Client: The site on Hsp90 from Dialister invisus mixes oily side chains with acidic ones, so a binder has to cover nonpolar surface amid charges that like to stay in water. Mine is a nanobody.

Target: MNEAIVEKVKALIAAPSCYAGLKKIAEEYIAALGSDREKEAGRKLVAELEADVLSIDDVLAFFESDAGEKTFGVKQAAAYAAHAREVKAKGGKWCDCPACAPGREILDRKEELC

Starting binder: EVQLVESGGRLVRTGGSLRLSCAASGRTSRLLAVGWFRQAPGKEREVVAAIFWFHGITWHADFVKGRFTISRDNAKNTVYLQMNSLKPEDTAVYYCAAALRPGLGAEDYDYWGQGTQVTVSS

Predicted complex (target, then binder):
Amino acid sequence: MNEAIVEKVKALIAAPSCYAGLKKIAEEYIAALGSDREKEAGRKLVAELEADVLSIDDVLAFFESDAGEKTFGVKQAAAYAAHAREVKAKGGKWCDCPACAPGREILDRKEELC
Amino acid sequence: EVQLVESGGRLVRTGGSLRLSCAASGRTSRLLAVGWFRQAPGKEREVVAAIFWFHGITWHADFVKGRFTISRDNAKNTVYLQMNSLKPEDTAVYYCAAALRPGLGAEDYDYWGQGTQVTVSS
């Protein structure tokens, strides 16, 4: 059992921005710890994270789109886009939200789950 | 290259329910949005609902809010449109579309399925 990874998975589950499908798979991984299904649950978690963890370019593209404006309103979408540009200008490559940050840390160590 | 195949369209009675499926294959890892569009005879395609890889956020057109729900299943590489409380006005060919960038206009979508017919009788 990798306690550092487990802590990040729990942070991911607790994040308000966590996509419900990802949360379910992360909870199944926690439930599988210590069993003969742990590695399979880990592979499923890694695969889902690779689909769901966002680059900073993905975040910017969303908030600059009409989808972002209609979802959050023009003013708020512009503010979020400005923040994403700031992160990118400082060399950040990934979404820094409460779900994506621990999700990225898990992905950086994905070999430890398989 | 992404291929989209819709299924589930059929004839239903007013007030009925139907679930459409959109199975995606090919190079799907770069997709950032999937949308459902519809086109009634003599009308332009219009966006019905979309789901974005941005935190699973969904958007639904006002004319379907409370009745239709878009969702996705990454393990099956499939997006669904659950359609409830169907009305004759919902009769159309429904298209699944996928995009390499998020958007709500047909021009934002790069890949299109062949369409599935939904007919709602009085």
């Amino acid at each position: 059992m990798n306690e550092a990874i487990v802590e990040k998975v729990k942070a991911l589950i607790a994040a308000p921005s966590c996509y419900a499908g990802l949360k379910k798979i992360a909870e199944e991984y926690i439930a599988a710890l210590g069993s003969d299904r742990e590695k399979e649950a880990g592979r499923k978690l890694v695969a889902e994270l690779e689909a769901d963890v966002l680059s900073i370019d993905d975040v910017l593209a969303f908030f600059e789109s009409d989808a972002g404006e209609k979802t959050f309103g023009v003013k708020q979408a512009a503010a979020y886009a400005a923040h994403a540009r700031e992160v990118k200008a400082k060399g950040g490559k990934w979404c820094d939200c409460p779900a994506c940050a621990p999700g990225r840390e898990i992905l950086d160590r994905k070999e430890e789950l398989c | 290259e992404v291929q989209l195949v819709e299924s589930g369209g059929r004839l239903v009675r007013t007030g009925g329910s139907l679930r459409l499926s959109c199975a995606a294959s090919g190079r799907t890892s770069r997709l950032l949005a999937v949308g459902w569009f519809r086109q009634a005879p003599g009308k332009e395609r219009e966006v019905v609902a979309a789901i974005f890889w941005f935190h699973g956020i969904t958007w639904h057109a006002d004319f379907v809010k409370g009745r239709f729900t878009i969702s996705r299943d990454n393990a099956k590489n499939t997006v669904y449109l659950q359609m409830n409380s169907l009305k004759p006005e919902d009769t159309a060919v429904y298209y699944c579309a996928a995009a390499l960038r998020p958007g709500l206009g047909a021009e934002d979508y790069d890949y299109w399925g062949q369409g599935t017919q939904v007919t709602v009788s009085s």

Consultant: Every structure and binding outcome here comes from a prediction model, not from measurement. Numbering is sequential along each chain, with no antibody scheme. The binder's CDR2 loop covers a nonpolar patch around target Phe62, CDR3 lies near target Ala61 and Ala67, and the framework makes polar contacts.

Client: Tell me whether the F52I candidate gains or loses affinity.

Consultant: It loses predicted affinity. Binder Phe52, in CDR2, rests against target Phe62 and Ala67, whereas the isoleucine version cannot be placed reliably. A branched chain is probably a poor substitute for the flat ring. The start remains the running best.

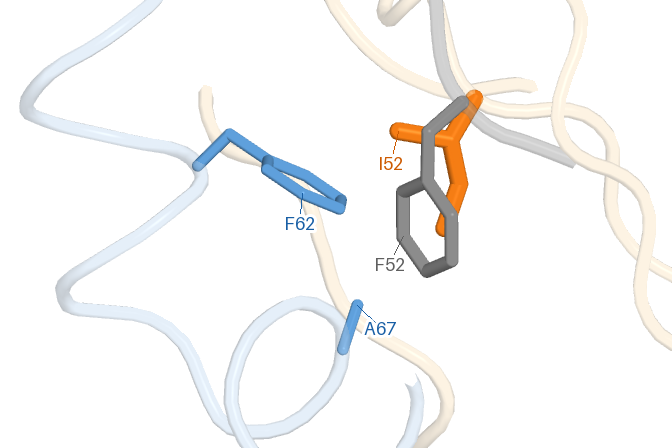
F52I beside target Phe62 and Ala67, with the old side chain gray, the new one orange and target residues blue. Throughout, dashed lines are the polar contacts of just the one model drawn; some don't hold up in repeat predictions, and the text doesn't count them.

Client: I'd welcome your opinion on whether L104W pushes affinity up or down.

Consultant: Far down, by prediction. Leu104 in CDR3 nestles against target Asp66, Ala67 and Lys70, with a backbone hydrogen bond to Asp66. Tryptophan leaves no convincing binding arrangement, perhaps because its double ring is too bulky.

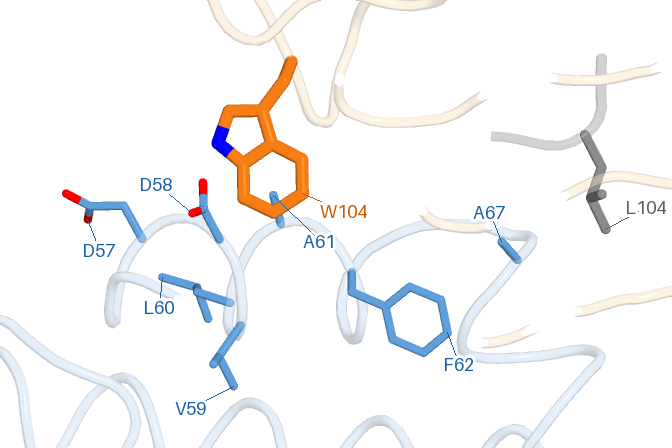
L104W laid onto the earlier design's pose, near target Asp58, Ala61, Phe62 and Ala67.

Client: Suppose P102G were present. Would the binder be poorer or better?

Consultant: Much poorer, as modelled. Pro102 in CDR3 meets target Ala61, Phe62 and Ser65, and with glycine the docking becomes uncertain. Glycine removes both the ring's contact surface and its restraint on the backbone, and either loss could matter.

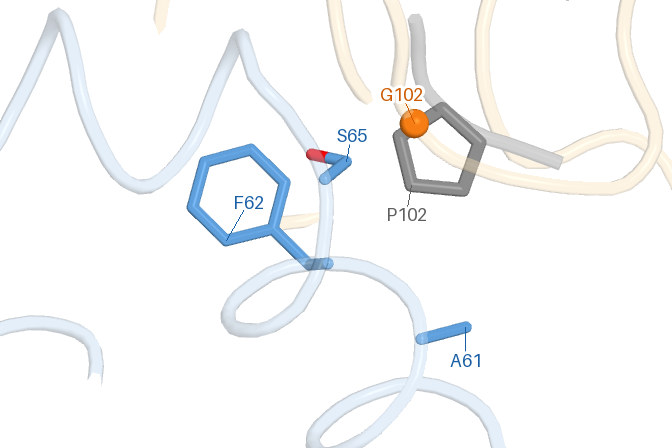
P102G with target Ala61, Phe62 and Ser65.

Client: Does V34I gain or lose affinity?

Consultant: Neither; predicted affinity is about unchanged. This CDR1 position makes no consistent target contact as valine or isoleucine. Binder His55 loses its contact with target Leu54, at no evident cost. The swap is not kept.

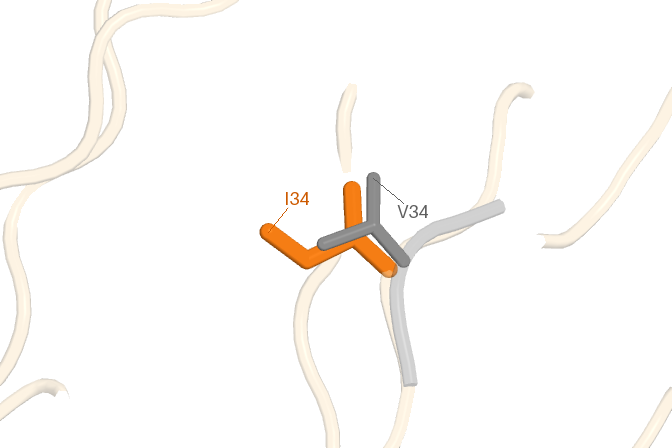
V34I, with no target residue close enough to be drawn.

Client: Which way does F54Y push affinity?

Consultant: Up, in the prediction, making this candidate the running best. Both rings at this CDR2 position sit among target Leu54, Val59, Phe62, Phe63 and Phe72. Tyrosine preserves the aromatic fit and adds a hydroxyl, but no new hydrogen bond appears, so the contacts don't explain the gain.

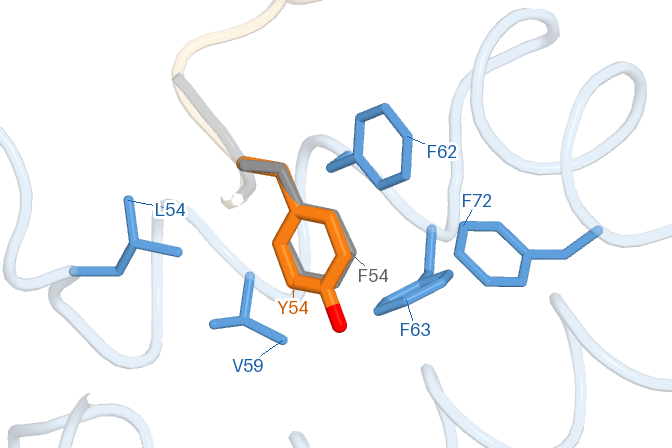
F54Y among target Leu54, Val59, Phe62, Phe63 and Phe72.

Client: Suppose Y54R came next. How would the binder fare?

Consultant: It is expected to bind far more weakly. Binder Tyr54 fills that nonpolar patch, while arginine yields no dependable complex. Burying a charge among oily side chains is costly, which is the likely trouble.

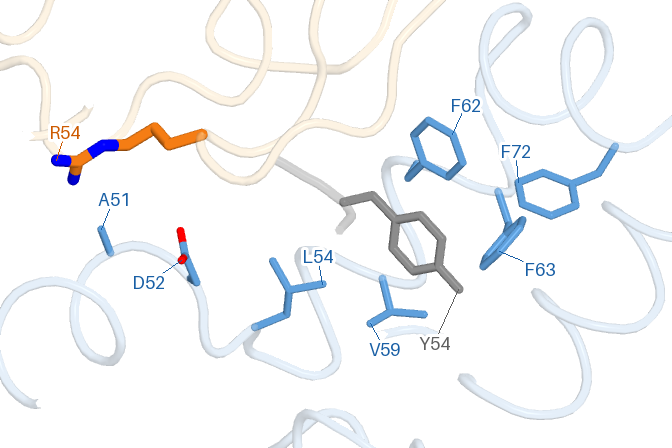
Y54R laid onto the earlier design's pose, near target Leu54, Val59, Phe62, Phe63 and Phe72.

Client: Tell me whether Y54L gains or loses.

Consultant: It loses computed affinity. The leucine still touches target Leu54, Phe62 and Phe63 but misses Val59 and Phe72, and a new contact between binder Ile57 and target Phe62 doesn't compensate. The patch seems to need a ring's reach as well as its oiliness. Tyr54 stays.

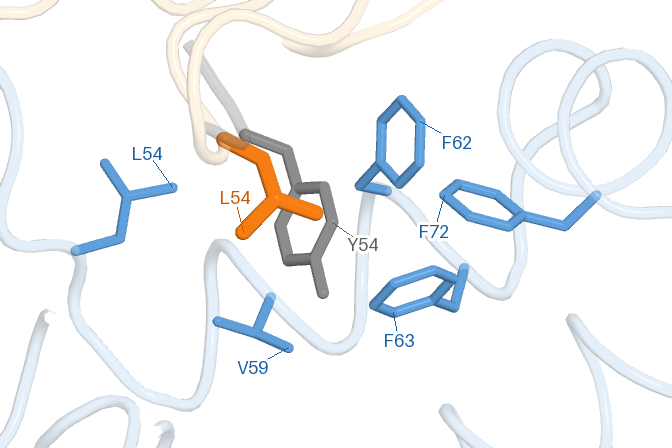
Y54L with target Leu54, Val59, Phe62, Phe63 and Phe72.

Client: Does F52H move affinity up or down?

Consultant: Sharply down, as predicted. Binder Phe52 lies against target Phe62 and Ala67, but with histidine the binder finds no clear seat. A ring alone is apparently insufficient when it is smaller and more polar.

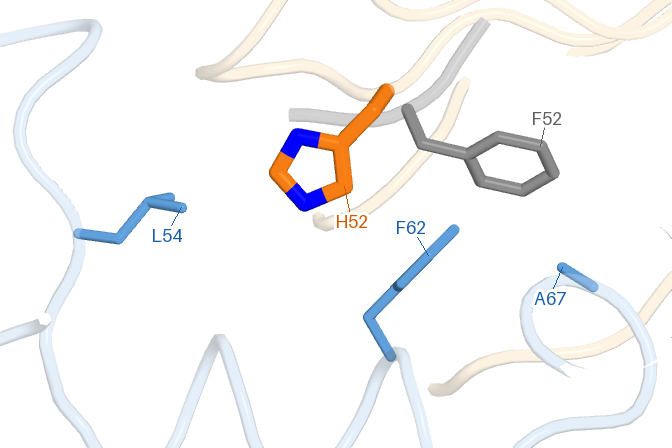
F52H laid onto the earlier design's pose, with target Leu54, Phe62 and Ala67.

Client: With H55L, would this be a better binder or a poorer one?

Consultant: A far poorer one, by prediction. His55 in CDR2 touches target Ser17 and hydrogen-bonds to its backbone. Leucine's side chain cannot make that bond, which may be why this candidate's placement is unreliable.

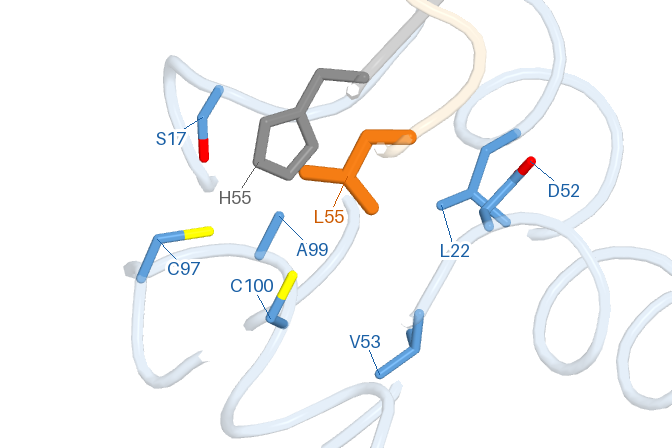
H55L near target Ser17, Asp52, Cys97 and Cys100.

Client: Is I57Q a gain or a loss?

Consultant: A predicted gain, and it joins Tyr54 in the running best. Ile57 in CDR2 contacts target Thr71 and Phe72, while glutamine contacts Phe62 and Phe72. Its longer chain may lie along those rings with the amide toward water, though the contacts alone don't settle the reason.

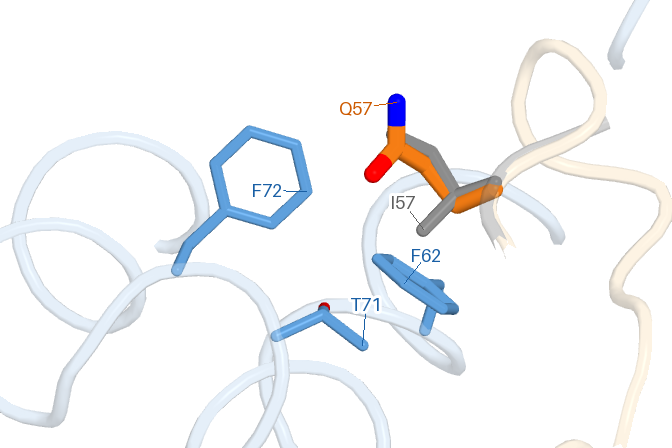
I57Q with target Phe62, Thr71 and Phe72.

Client: What is your opinion of G105H, up or down?

Consultant: Neither direction, it seems from the model. Gly105 in CDR3 only grazes target Asp66, and histidine hydrogen-bonds to it. Binder Arg72 also gains a backbone hydrogen bond to target Tyr19, but binder Leu104 loses its own to Asp66. These changes may cancel, and the swap is not carried forward.

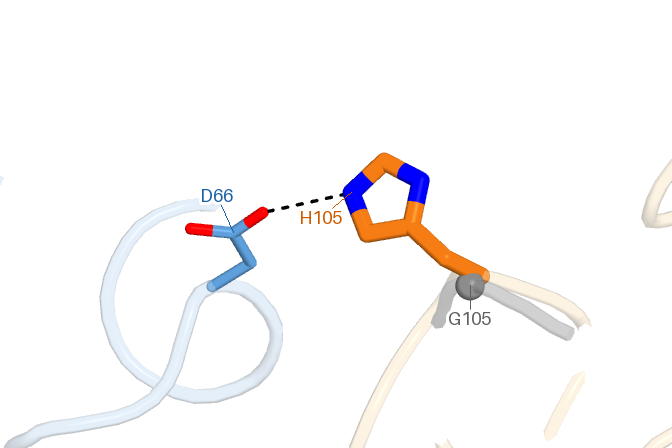
G105H beside target Asp66.

Client: Suppose F52N were present. Would binding be weaker or stronger?

Consultant: Much weaker, as computed. The binder's ring against target Phe62 and Ala67 gives way to a small amide, and no trustworthy complex results. Both polar replacements cost more than isoleucine does, suggesting that nonpolar surface matters here, with shape contributing too.

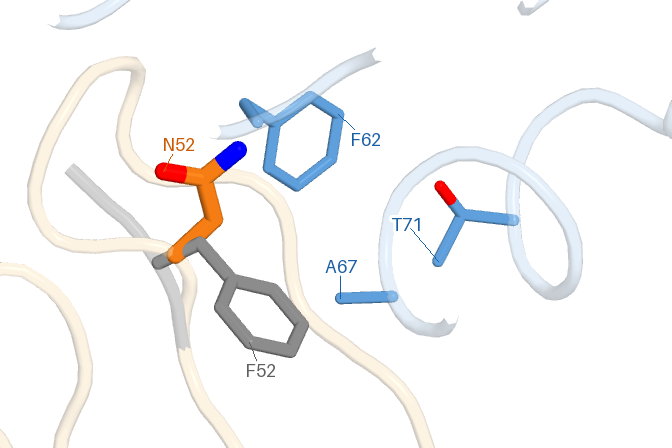
F52N laid onto the earlier design's pose, with target Phe62, Ala67 and Thr71.

Client: Does the L104R candidate gain or lose affinity?

Consultant: It loses heavily in the prediction. Binder Leu104 fits beside target Asp66, Ala67 and Lys70. Arginine could in principle pair with the aspartate, but the lysine carries a like charge, and the binding mode is left unresolved. Taken with tryptophan, this points to a spot for a compact nonpolar residue.

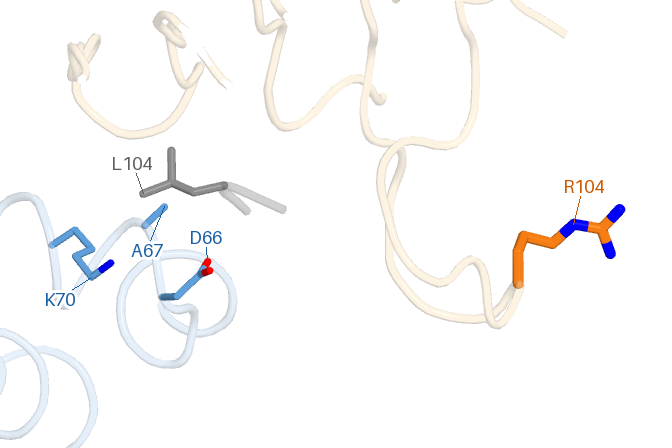
L104R laid onto the earlier design's pose, with target Asp66, Ala67 and Lys70.

Client: Would P102L send affinity up or down?

Consultant: Modelled affinity goes far down. Binder Pro102 sits against target Ala61 and Phe62, and the leucine version has no well-defined position on the target. Since a larger side chain fares badly just as glycine does, proline's shaping of the loop is plausibly what counts.

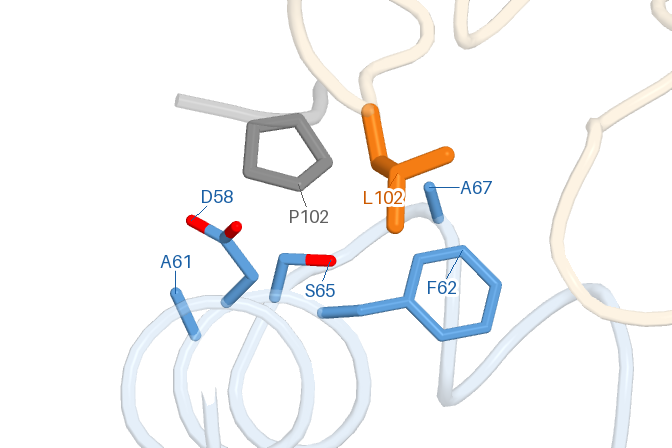
P102L near target Asp58, Ala61, Phe62, Ser65 and Ala67.

Client: Given H55V, is the binder poorer or better?

Consultant: Far poorer, the model predicts. Binder His55 hydrogen-bonds to the backbone of target Ser17, while valine gives no credible docking. Like leucine, it has no polar side-chain atoms, which supports the inference that this bond matters.

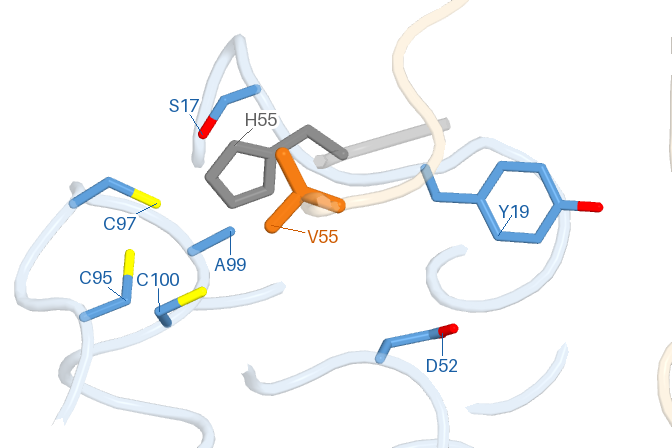
H55V near target Ser17, Tyr19, Asp52 and Cys97.

Client: Tell me whether W53K gains or loses affinity.

Consultant: It gains a great deal of predicted affinity and becomes the running best. Trp53 in CDR2 merely brushes target Ala51 and Leu54. Lysine lies along target Asp52 and Leu54 and forms a salt bridge with Asp58. Elsewhere, binder Arg72 adds a hydrogen bond to target Tyr19, and binder Leu104 no longer rests on target Asp66. The likely benefit is trading underused bulk for a charge that complements the acidic surface.

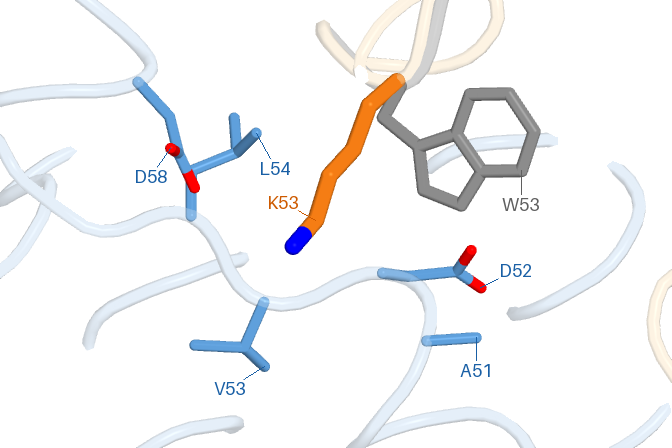
W53K with target Ala51, Asp52, Val53, Leu54 and Asp58.

Client: Which candidate is best overall?

Consultant: The one carrying W53K, F54Y and I57Q. It is predicted to bind far better than the start, and its interface is modelled with confidence.

Final binder: EVQLVESGGRLVRTGGSLRLSCAASGRTSRLLAVGWFRQAPGKEREVVAAIFKYHGQTWHADFVKGRFTISRDNAKNTVYLQMNSLKPEDTAVYYCAAALRPGLGAEDYDYWGQGTQVTVSS

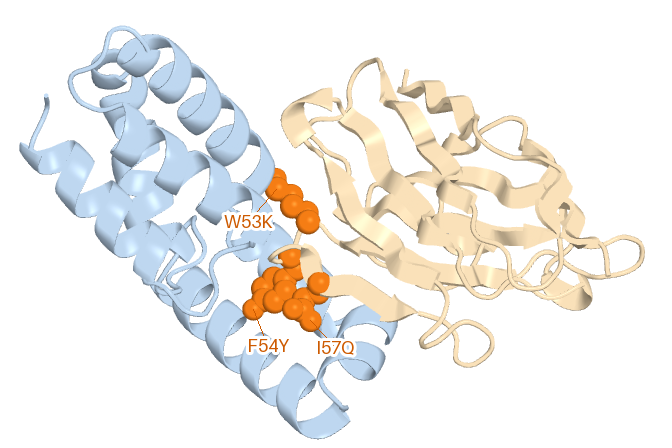
The whole final complex, with the target pale blue, the binder pale orange and the side chains changed by W53K, F54Y and I57Q as orange spheres.

Client: So what does this target want from a binder?

Consultant: The predictions favor an aromatic center with polar partners around it. In CDR2, that means Phe52 against target Phe62 and Ala67, and Tyr54 in the patch lined by target Leu54, Val59, Phe62, Phe63 and Phe72. Alongside them, they favor a positive Lys53 for target Asp58, His55 for the backbone of target Ser17, and Gln57 beside target Phe72.

In CDR3, they favor rigid Pro102 over target Ala61 and Phe62, and modestly sized Leu104 against target Ala67 and Lys70. The framework's Arg72 engages target Tyr19 and Asp52, and its Asn74 hydrogen-bonds to target Glu48 and Asp52, although no swap tests either.

On the binder, the predictions argue against polar or branched replacements for Phe52, arginine or leucine in place of Tyr54, aliphatic residues at 55, replacing Pro102, and enlarging Leu104. An added hydrogen bond, as at 105, need not improve predicted binding when another is lost nearby.